# Tuning a nanobody against a HicA family toxin

The target is a bacterial addiction module toxin of the HicA family: MKLPRDVSGRDLVKALCRDWGYRQVHQVGSHIILQTDTPQSHRISIPDHSRLRLGTFSAILRAVAQAKRVSKDDLLRSL

The starting binder is a 122-residue nanobody: EVQLVESGGGVVQPGGSLRLSCAASGFSLSRGMMYWYRQAAGIERELIASITHTGSTRYADSVKGRFTISRDNSENTMYLQMNSLRAEDTGLYYCVKYRPVYGISTESSAVWGQGTLVTVSS

The two are predicted to dock like this:
Amino acid sequence: MKLPRDVSGRDLVKALCRDWGYRQVHQVGSHIILQTDTPQSHRISIPDHSRLRLGTFSAILRAVAQAKRVSKDDLLRSL
Amino acid sequence: EVQLVESGGGVVQPGGSLRLSCAASGFSLSRGMMYWYRQAAGIERELIASITHTGSTRYADSVKGRFTISRDNSENTMYLQMNSLRAEDTGLYYCVKYRPVYGISTESSAVWGQGTLVTVSS
Repeated sequence: MKLPRDVSGRDLVKALCRDWGYRQVHQVGSHIILQTDTPQSHRISIPDHSRLRLGTFSAILRAVAQAKRVSKDDLLRSL
Repeated sequence: EVQLVESGGGVVQPGGSLRLSCAASGFSLSRGMMYWYRQAAGIERELIASITHTGSTRYADSVKGRFTISRDNSENTMYLQMNSLRAEDTGLYYCVKYRPVYGISTESSAVWGQGTLVTVSS
């Protein structure tokens, strides 16, 4: 599945909090900090940019997929 | 008011089957991750199965091939079909769902059921 090229940081944050059990715990500059406790504790930083660079977006999806033990495709279908 | 209520636990012989239900009220199960955990006496809670809103499933090695997680969105209920039960499957079974939390929060997004007891006894 191809990566969409126009995903914003806020769109990604919204999807992760809506569907994937993350919550925002604070923000450091332009980075939104999300935390999840299940299946294990994981914290991730999402740039609050109007359009995420594809490399950054891909790396975030990989990290979340590993932490949640799901595929990137599962995550992309949530967006 | 949001709740998850498990049911379907009971006493069963080894090799038997049970179907657990996890009914939601006050919110929908149609999106997000859902989980089944179990806890035997004196042991930490074990994650045994998960299902995504896209239908992908994952299982702990201890139950793979014997347990099946499923979701029925029209009944707002998740199920765990347990086959070929063993004595080590005895424990309290919980379902868990995350509800969305927006904005900065220190509160957990998890909703837990109170659990349903499964006893496998010969």

Numbering is sequential along each chain and does not follow an antibody scheme. All structures here are computed, and every effect on binding is inferred from those models rather than measured.

In the starting model, the binder's CDR1 and CDR2 gather around target Asp19 and Trp20, with CDR2 also reaching Arg69 and Asp74. CDR3 runs past target Gly21 and along the strand containing Gln24, while the binder's framework meets the target loop at Thr38 and Pro39.

## 1. Tyr98Arg

Tyr98Arg, in CDR3, is predicted to destabilize the complex severely. The original tyrosine lies against target Gly21 and Thr38 and hydrogen bonds to the threonine. With arginine, the binder cannot be placed reliably. A plausible cause is that the new positive charge would sit near target Lys68.

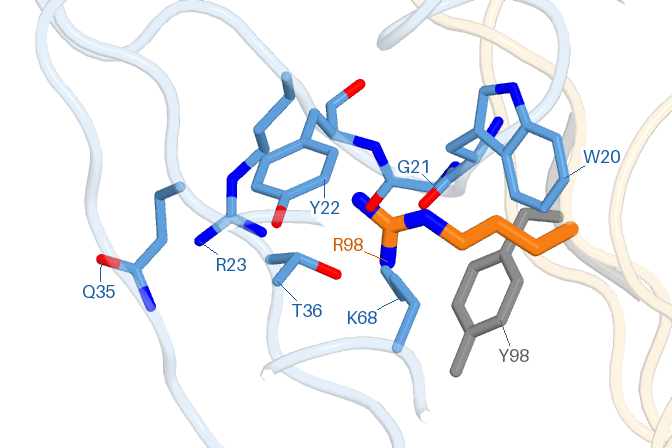
Tyr98Arg laid onto the earlier pose, with the old side chain gray, the new one orange and target residues, including Gly21 and Lys68, blue. Each close-up shows one of several predicted models, with close polar atoms joined by dashes; a bond that most other predictions lack is treated as absent in the text.

## 2. His53Leu

With His53Leu in CDR2, predicted stability stays about the same. Leucine keeps the histidine's contacts with target Trp20 and Ser78 but loses Asp19. Next door, binder Thr52 gains contact with target Val70 and a hydrogen bond to Asp74, which may offset the loss. The change is not kept.

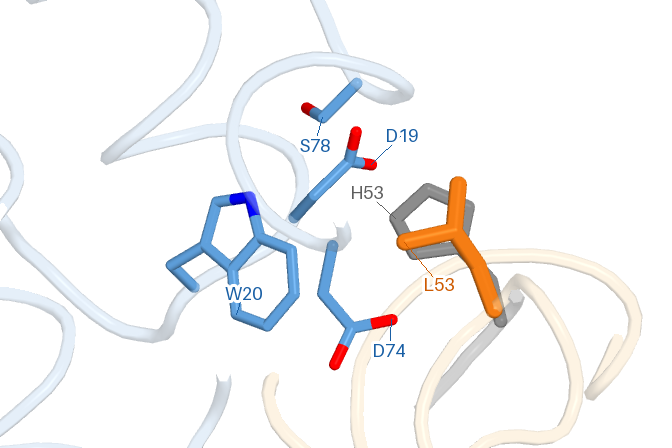
His53Leu beside target Asp19, Trp20, Asp74 and Ser78.

## 3. Arg31Asp

Reversing a CDR1 charge with Arg31Asp has no clear predicted effect on stability. Arginine forms a salt bridge with target Asp19, although it also lies near the positive Arg18. Aspartate finds no lasting partner, and the binder shifts.

Binder Met33 loses its backbone hydrogen bond to target Asp19, while binder Tyr35 leaves target Thr38 to touch Trp20 and bond to the Asp19 backbone. This looks like an even trade, and Arg31 stays.

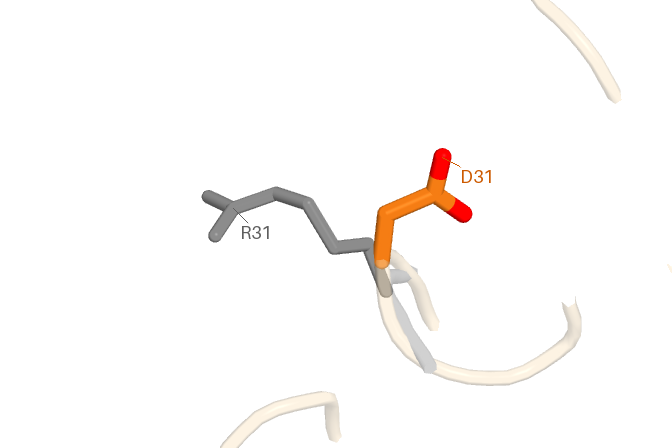
Arg31Asp, with the old binder laid onto the new pose.

## 4. Arg31Asn

Arg31Asn is predicted to destabilize the complex greatly. A short, neutral amide cannot reproduce the salt bridge to target Asp19, and no dependable binding arrangement emerges. The lost bridge cannot be the whole explanation, though, because aspartate gives it up too.

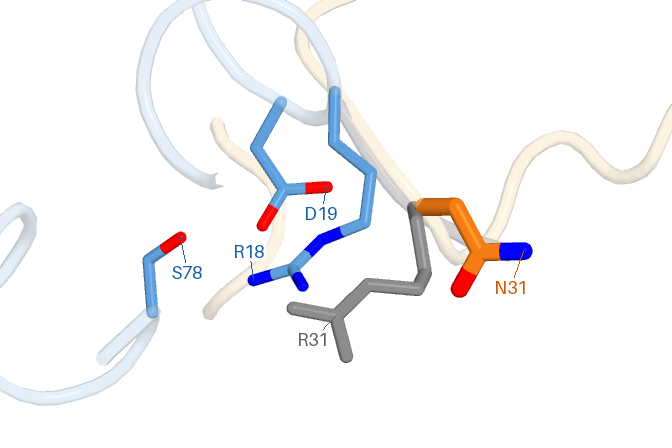
Arg31Asn overlaid on the earlier pose near target Arg18, Asp19 and Ser78.

## 5. Thr106Pro

Thr106Pro, in CDR3, leaves the modelled complex about as stable as before. Both residues only graze target Arg23, and binder Arg31 loses some packing against target Asp19. The loop seems to accept proline's restricted backbone without profiting from it, and threonine is retained.

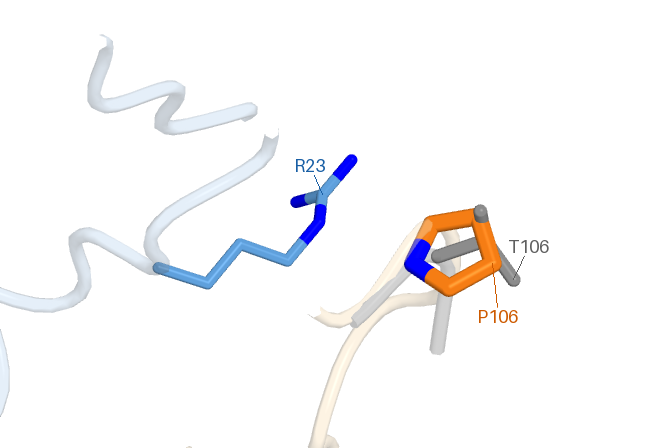
Thr106Pro next to target Arg23.

## 6. Arg31Tyr

A large destabilization is predicted for Arg31Tyr. A flexible, charged side chain that pairs with target Asp19 becomes a rigid, neutral ring, and the binder's position becomes uncertain. Bulk alone apparently cannot stand in for arginine.

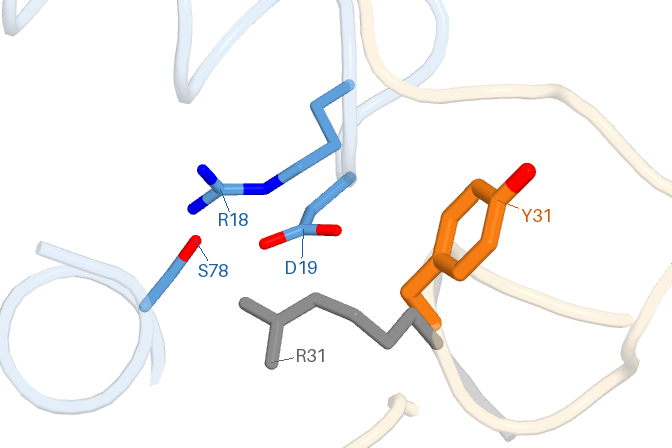
Arg31Tyr superimposed on the earlier pose beside target Arg18, Asp19 and Ser78.

## 7. Arg31Ser

Arg31Ser is expected to destabilize the complex sharply. Serine has neither the reach nor the charge for the bridge to target Asp19, and the model yields no trustworthy placement. Among these replacements, only aspartate finds a compensating arrangement, for reasons the contacts do not reveal.

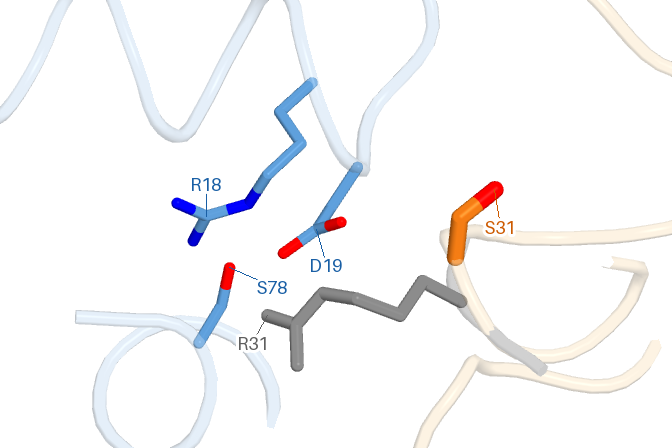
Arg31Ser placed on the earlier pose with target Arg18, Asp19 and Ser78.

## 8. His53Arg

His53Arg is predicted to destabilize the complex. Histidine nestles against target Asp19, Trp20 and Ser78, whereas the arginine variant has no well-defined docking position. Target Arg18 and Arg77 are nearby, so a long, positive side chain may be repelled where neutral leucine is accepted.

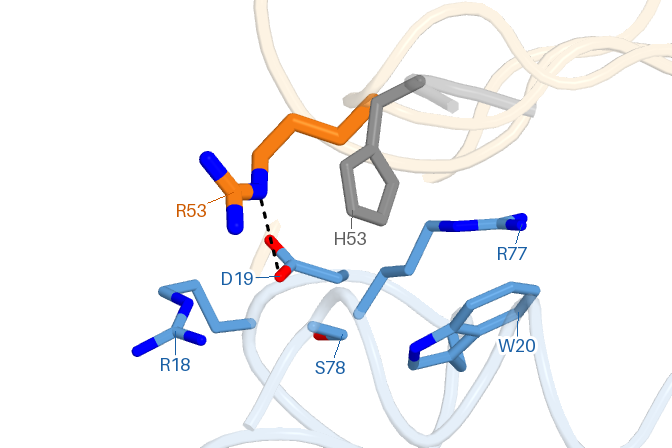
His53Arg among target Arg18, Asp19, Trp20, Arg77 and Ser78.

## 9. His53Tyr

His53Tyr makes little difference to predicted stability. Tyrosine preserves the contacts with target Asp19, Trp20 and Ser78 and adds hydrogen bonds to the backbone of Arg77 and Ser78. Binder Tyr102 also reaches target Lys14. The new bonds may merely replace bonds to water, and the change is not carried forward.

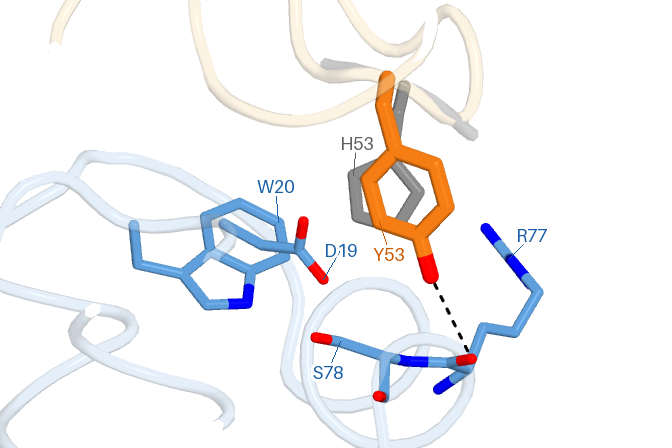
His53Tyr with target Asp19, Trp20, Arg77 and Ser78.

## 10. Gly32Asp

For Gly32Asp in CDR1, the prediction is a far less stable complex. Glycine sits at the fringe of target Asp19, and with aspartate there the binder has no reliable placement. Like-charge repulsion, crowding or the loss of glycine's backbone freedom could each be responsible.

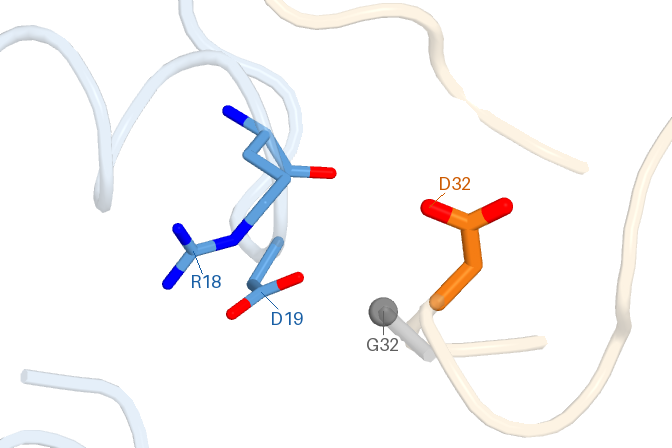
Gly32Asp laid onto the earlier pose near target Arg18 and Asp19.

## 11. Met33Gln

Met33Gln, in CDR1, is predicted to be roughly neutral. Glutamine keeps the backbone hydrogen bond with target Asp19 and the contact with Trp20, and adds a bond to the Lys68 backbone. Elsewhere, binder Tyr35 meets target Pro39, and binder Tyr98 and Glu107 gain hydrogen bonds to target Thr38 and Arg23, respectively. The cost of taking a polar amide out of water may cancel these gains. Methionine stays.

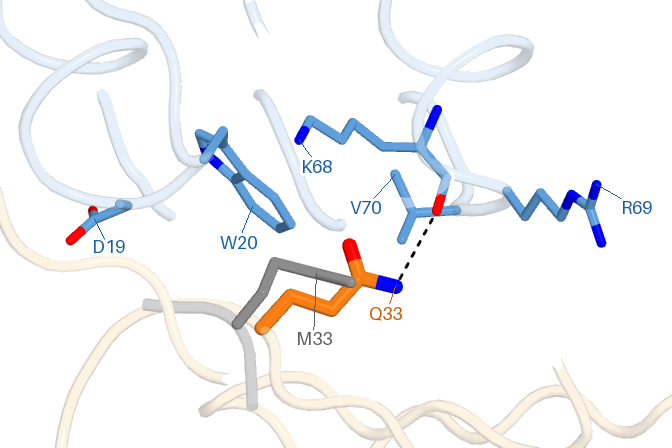
Met33Gln beside target Asp19, Trp20, Lys68 and Val70.

## 12. Thr106Arg

Computed stability is essentially unchanged by Thr106Arg. Like threonine, arginine only brushes target Arg23, so its charge probably stays in solvent. Binder Tyr98 gains a hydrogen bond to the target Thr38 backbone, and the binder Glu107 backbone gains one to target Arg23, without evident benefit. The change is dropped.

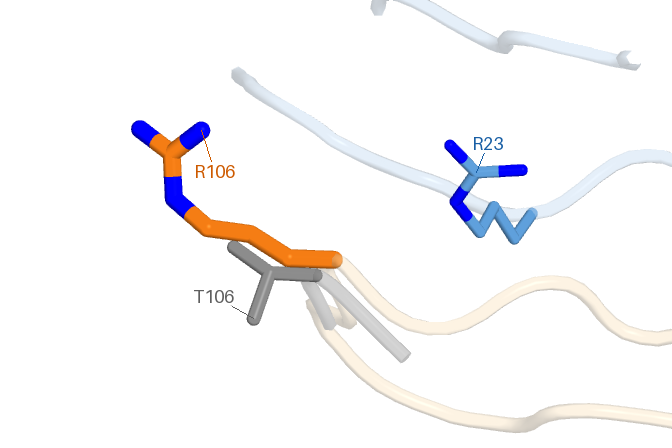
Thr106Arg near target Arg23.

## 13. Glu107Tyr

Glu107Tyr, in CDR3, is predicted to destabilize the complex. Glutamate makes only marginal contact with target Arg23, yet the tyrosine variant cannot be positioned with any certainty. Opposite charges attract without close packing, so the acid may contribute more than its contact suggests. The starting sequence remains the best design so far.

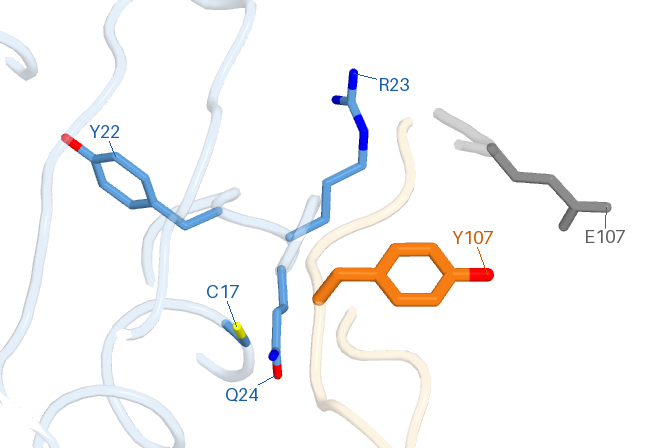
Glu107Tyr overlaid on the earlier pose with target Cys17, Tyr22, Arg23 and Gln24.

## 14. Arg58Trp

Arg58Trp, in CDR2, is predicted to stabilize the complex. The binder's arginine hydrogen bonds to the backbone of target Arg69, whereas tryptophan rests against that residue. A broad aromatic ring is a good partner for arginine, and the swap also removes a positive charge from beside another. Together these probably outweigh the lost hydrogen bond. This becomes the best design so far, and Trp58 is carried forward.

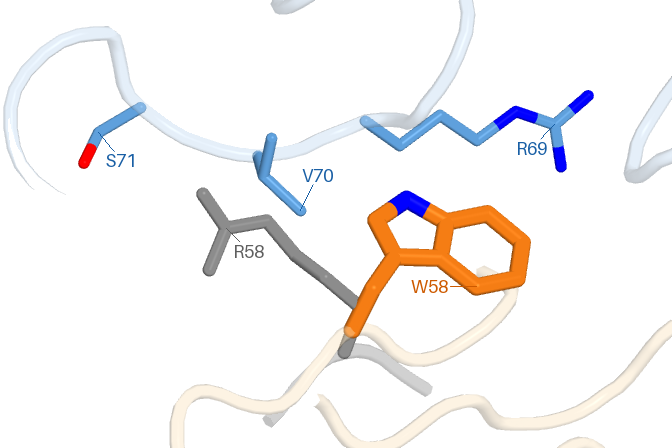
Arg58Trp beside target Arg69, Val70 and Ser71.

## 15. Thr106Ser

Adding Thr106Ser to the Trp58 design has no appreciable predicted effect. Removing threonine's methyl group leaves the same glancing contact with target Arg23. Since proline and arginine are also tolerated, this side chain seems to contribute little. Threonine remains.

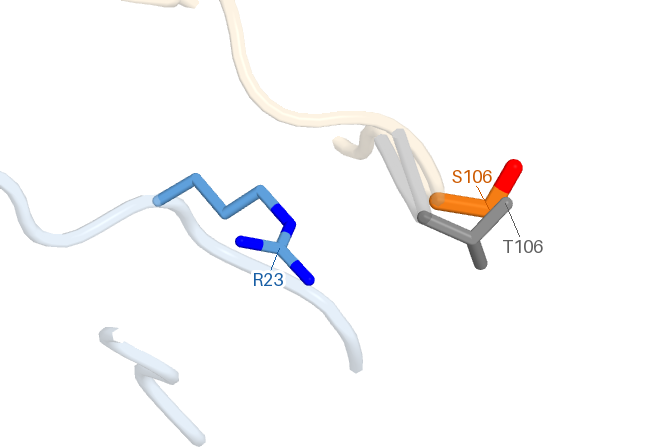
Thr106Ser alongside target Arg23.

## 16. Val101Trp

With Val101Trp in CDR3, the complex is predicted to be destabilized. Valine lightly touches target Cys17 and Arg23, and tryptophan retains only the faint Cys17 contact. The larger ring apparently finds no surface to settle against, although such slight contacts explain little. Valine is kept.

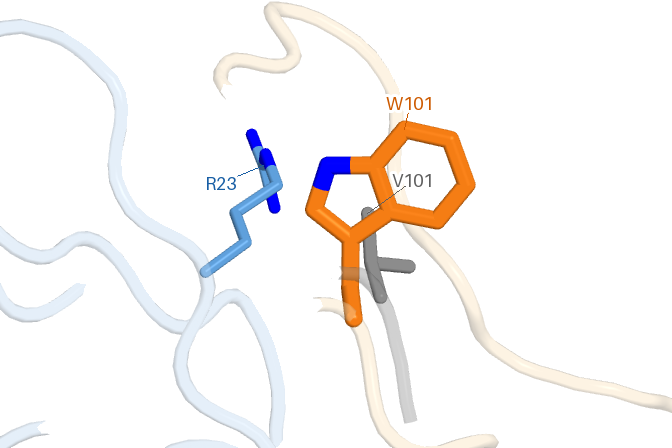
Val101Trp near target Arg23.

## 17. Tyr98Glu

Tyr98Glu is predicted to stabilize the complex strongly. In the Trp58 design, tyrosine simply leans on target Thr38. Glutamate fits against target Gly21 and Thr38, hydrogen bonds to the Gly21 backbone and to Thr38, and forms a salt bridge with Lys68. A carboxylate seems well matched to this spot, where it can accept hydrogen bonds and balance a positive charge at once.

The surrounding contacts adjust too. Binder Tyr35 touches target Pro39, binder Tyr37 bonds to that proline's backbone, and binder Leu47 reaches target Arg69, while binder Ile104 loses target Val25. The best design so far now carries both Trp58 and Glu98.

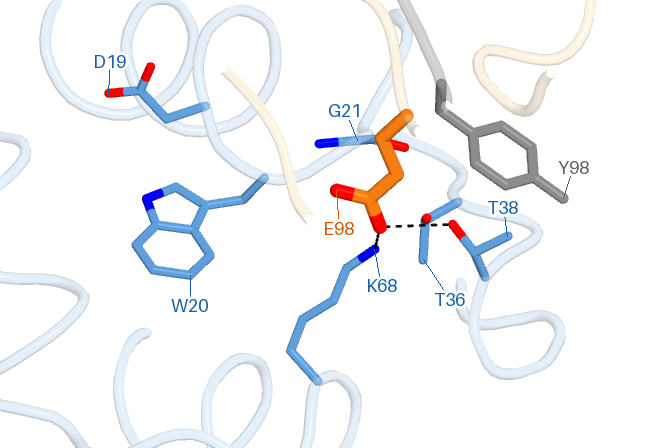
Tyr98Glu with target residues including Gly21, Thr38 and Lys68.

## 18. Glu98Lys

Glu98Lys brings a large predicted destabilization. Lysine still touches target Gly21 but loses the hydrogen bonds, the Thr38 contact and the salt bridge to Lys68. Binder Tyr35 and Tyr37 give up their new interactions with target Pro39, and binder Met33 leaves target Val70.

New contacts from binder Thr54 to target Asp74 and from binder Tyr102 to target Cys17 do not make up the difference. Taken with the arginine variant, this suggests that target Lys68 disfavors a positive neighbor. Glu98 stays.

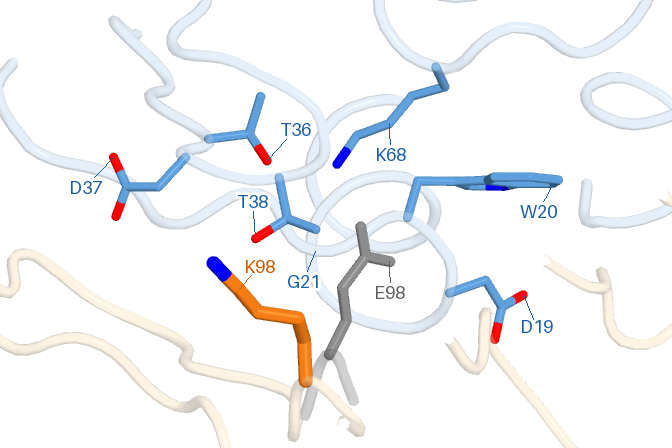
Glu98Lys among target residues including Gly21, Asp37, Thr38 and Lys68.

## 19. Ile104Leu

Ile104Leu, in CDR3, is predicted neither to stabilize nor to destabilize the complex noticeably. Leucine keeps the contact with target Gln24 and adds Val25. The two isomers appear to cover this strand about equally well, and isoleucine is retained.

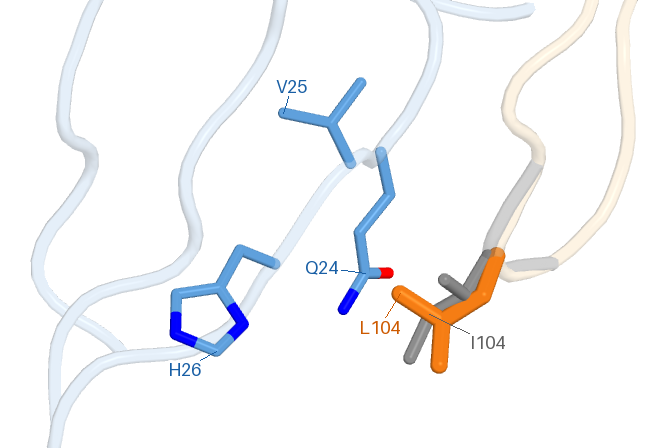
Ile104Leu beside target Gln24, Val25 and His26.

## The final design

The best design overall combines Arg58Trp and Tyr98Glu. Its interface is modelled with confidence, and it is predicted to form a much more stable complex than the starting nanobody.

Final sequence: EVQLVESGGGVVQPGGSLRLSCAASGFSLSRGMMYWYRQAAGIERELIASITHTGSTWYADSVKGRFTISRDNSENTMYLQMNSLRAEDTGLYYCVKERPVYGISTESSAVWGQGTLVTVSS

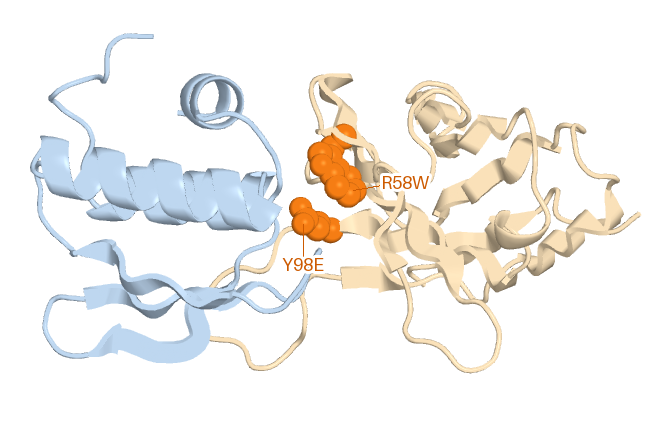
The whole final complex, with the target pale blue, the binder pale orange and the Trp58 and Glu98 side chains as orange spheres.

## What this target wants from a binder

Above all, the predictions favor glutamate at binder position 98, where it meets target Gly21, Thr38 and Lys68, followed by tryptophan at 58 against target Arg69. Around these, binder Tyr35, Tyr37 and Leu47 cover target Pro39, binder Ser56 bonds to target Asp74, and binder Ser105 pairs backbones with target Gln24, although no variant tests these supporting positions.

Near target Asp19, the models favor keeping binder Arg31 and Gly32. Aspartate is tolerated at 31, but with a shifted pose. Target Trp20 accepts several partners: methionine or glutamine at binder position 33, and histidine, leucine or tyrosine at 53. Binder position 104 takes isoleucine or leucine, and 106 is permissive.

On the binder, the predictions argue against positive side chains at 98 or 53, asparagine, serine or tyrosine at 31, aspartate at 32, tryptophan at 101 and tyrosine at 107. Extra contacts alone often leave predicted stability unchanged. The gains come where side chains complement the target's basic Lys68 and Arg69.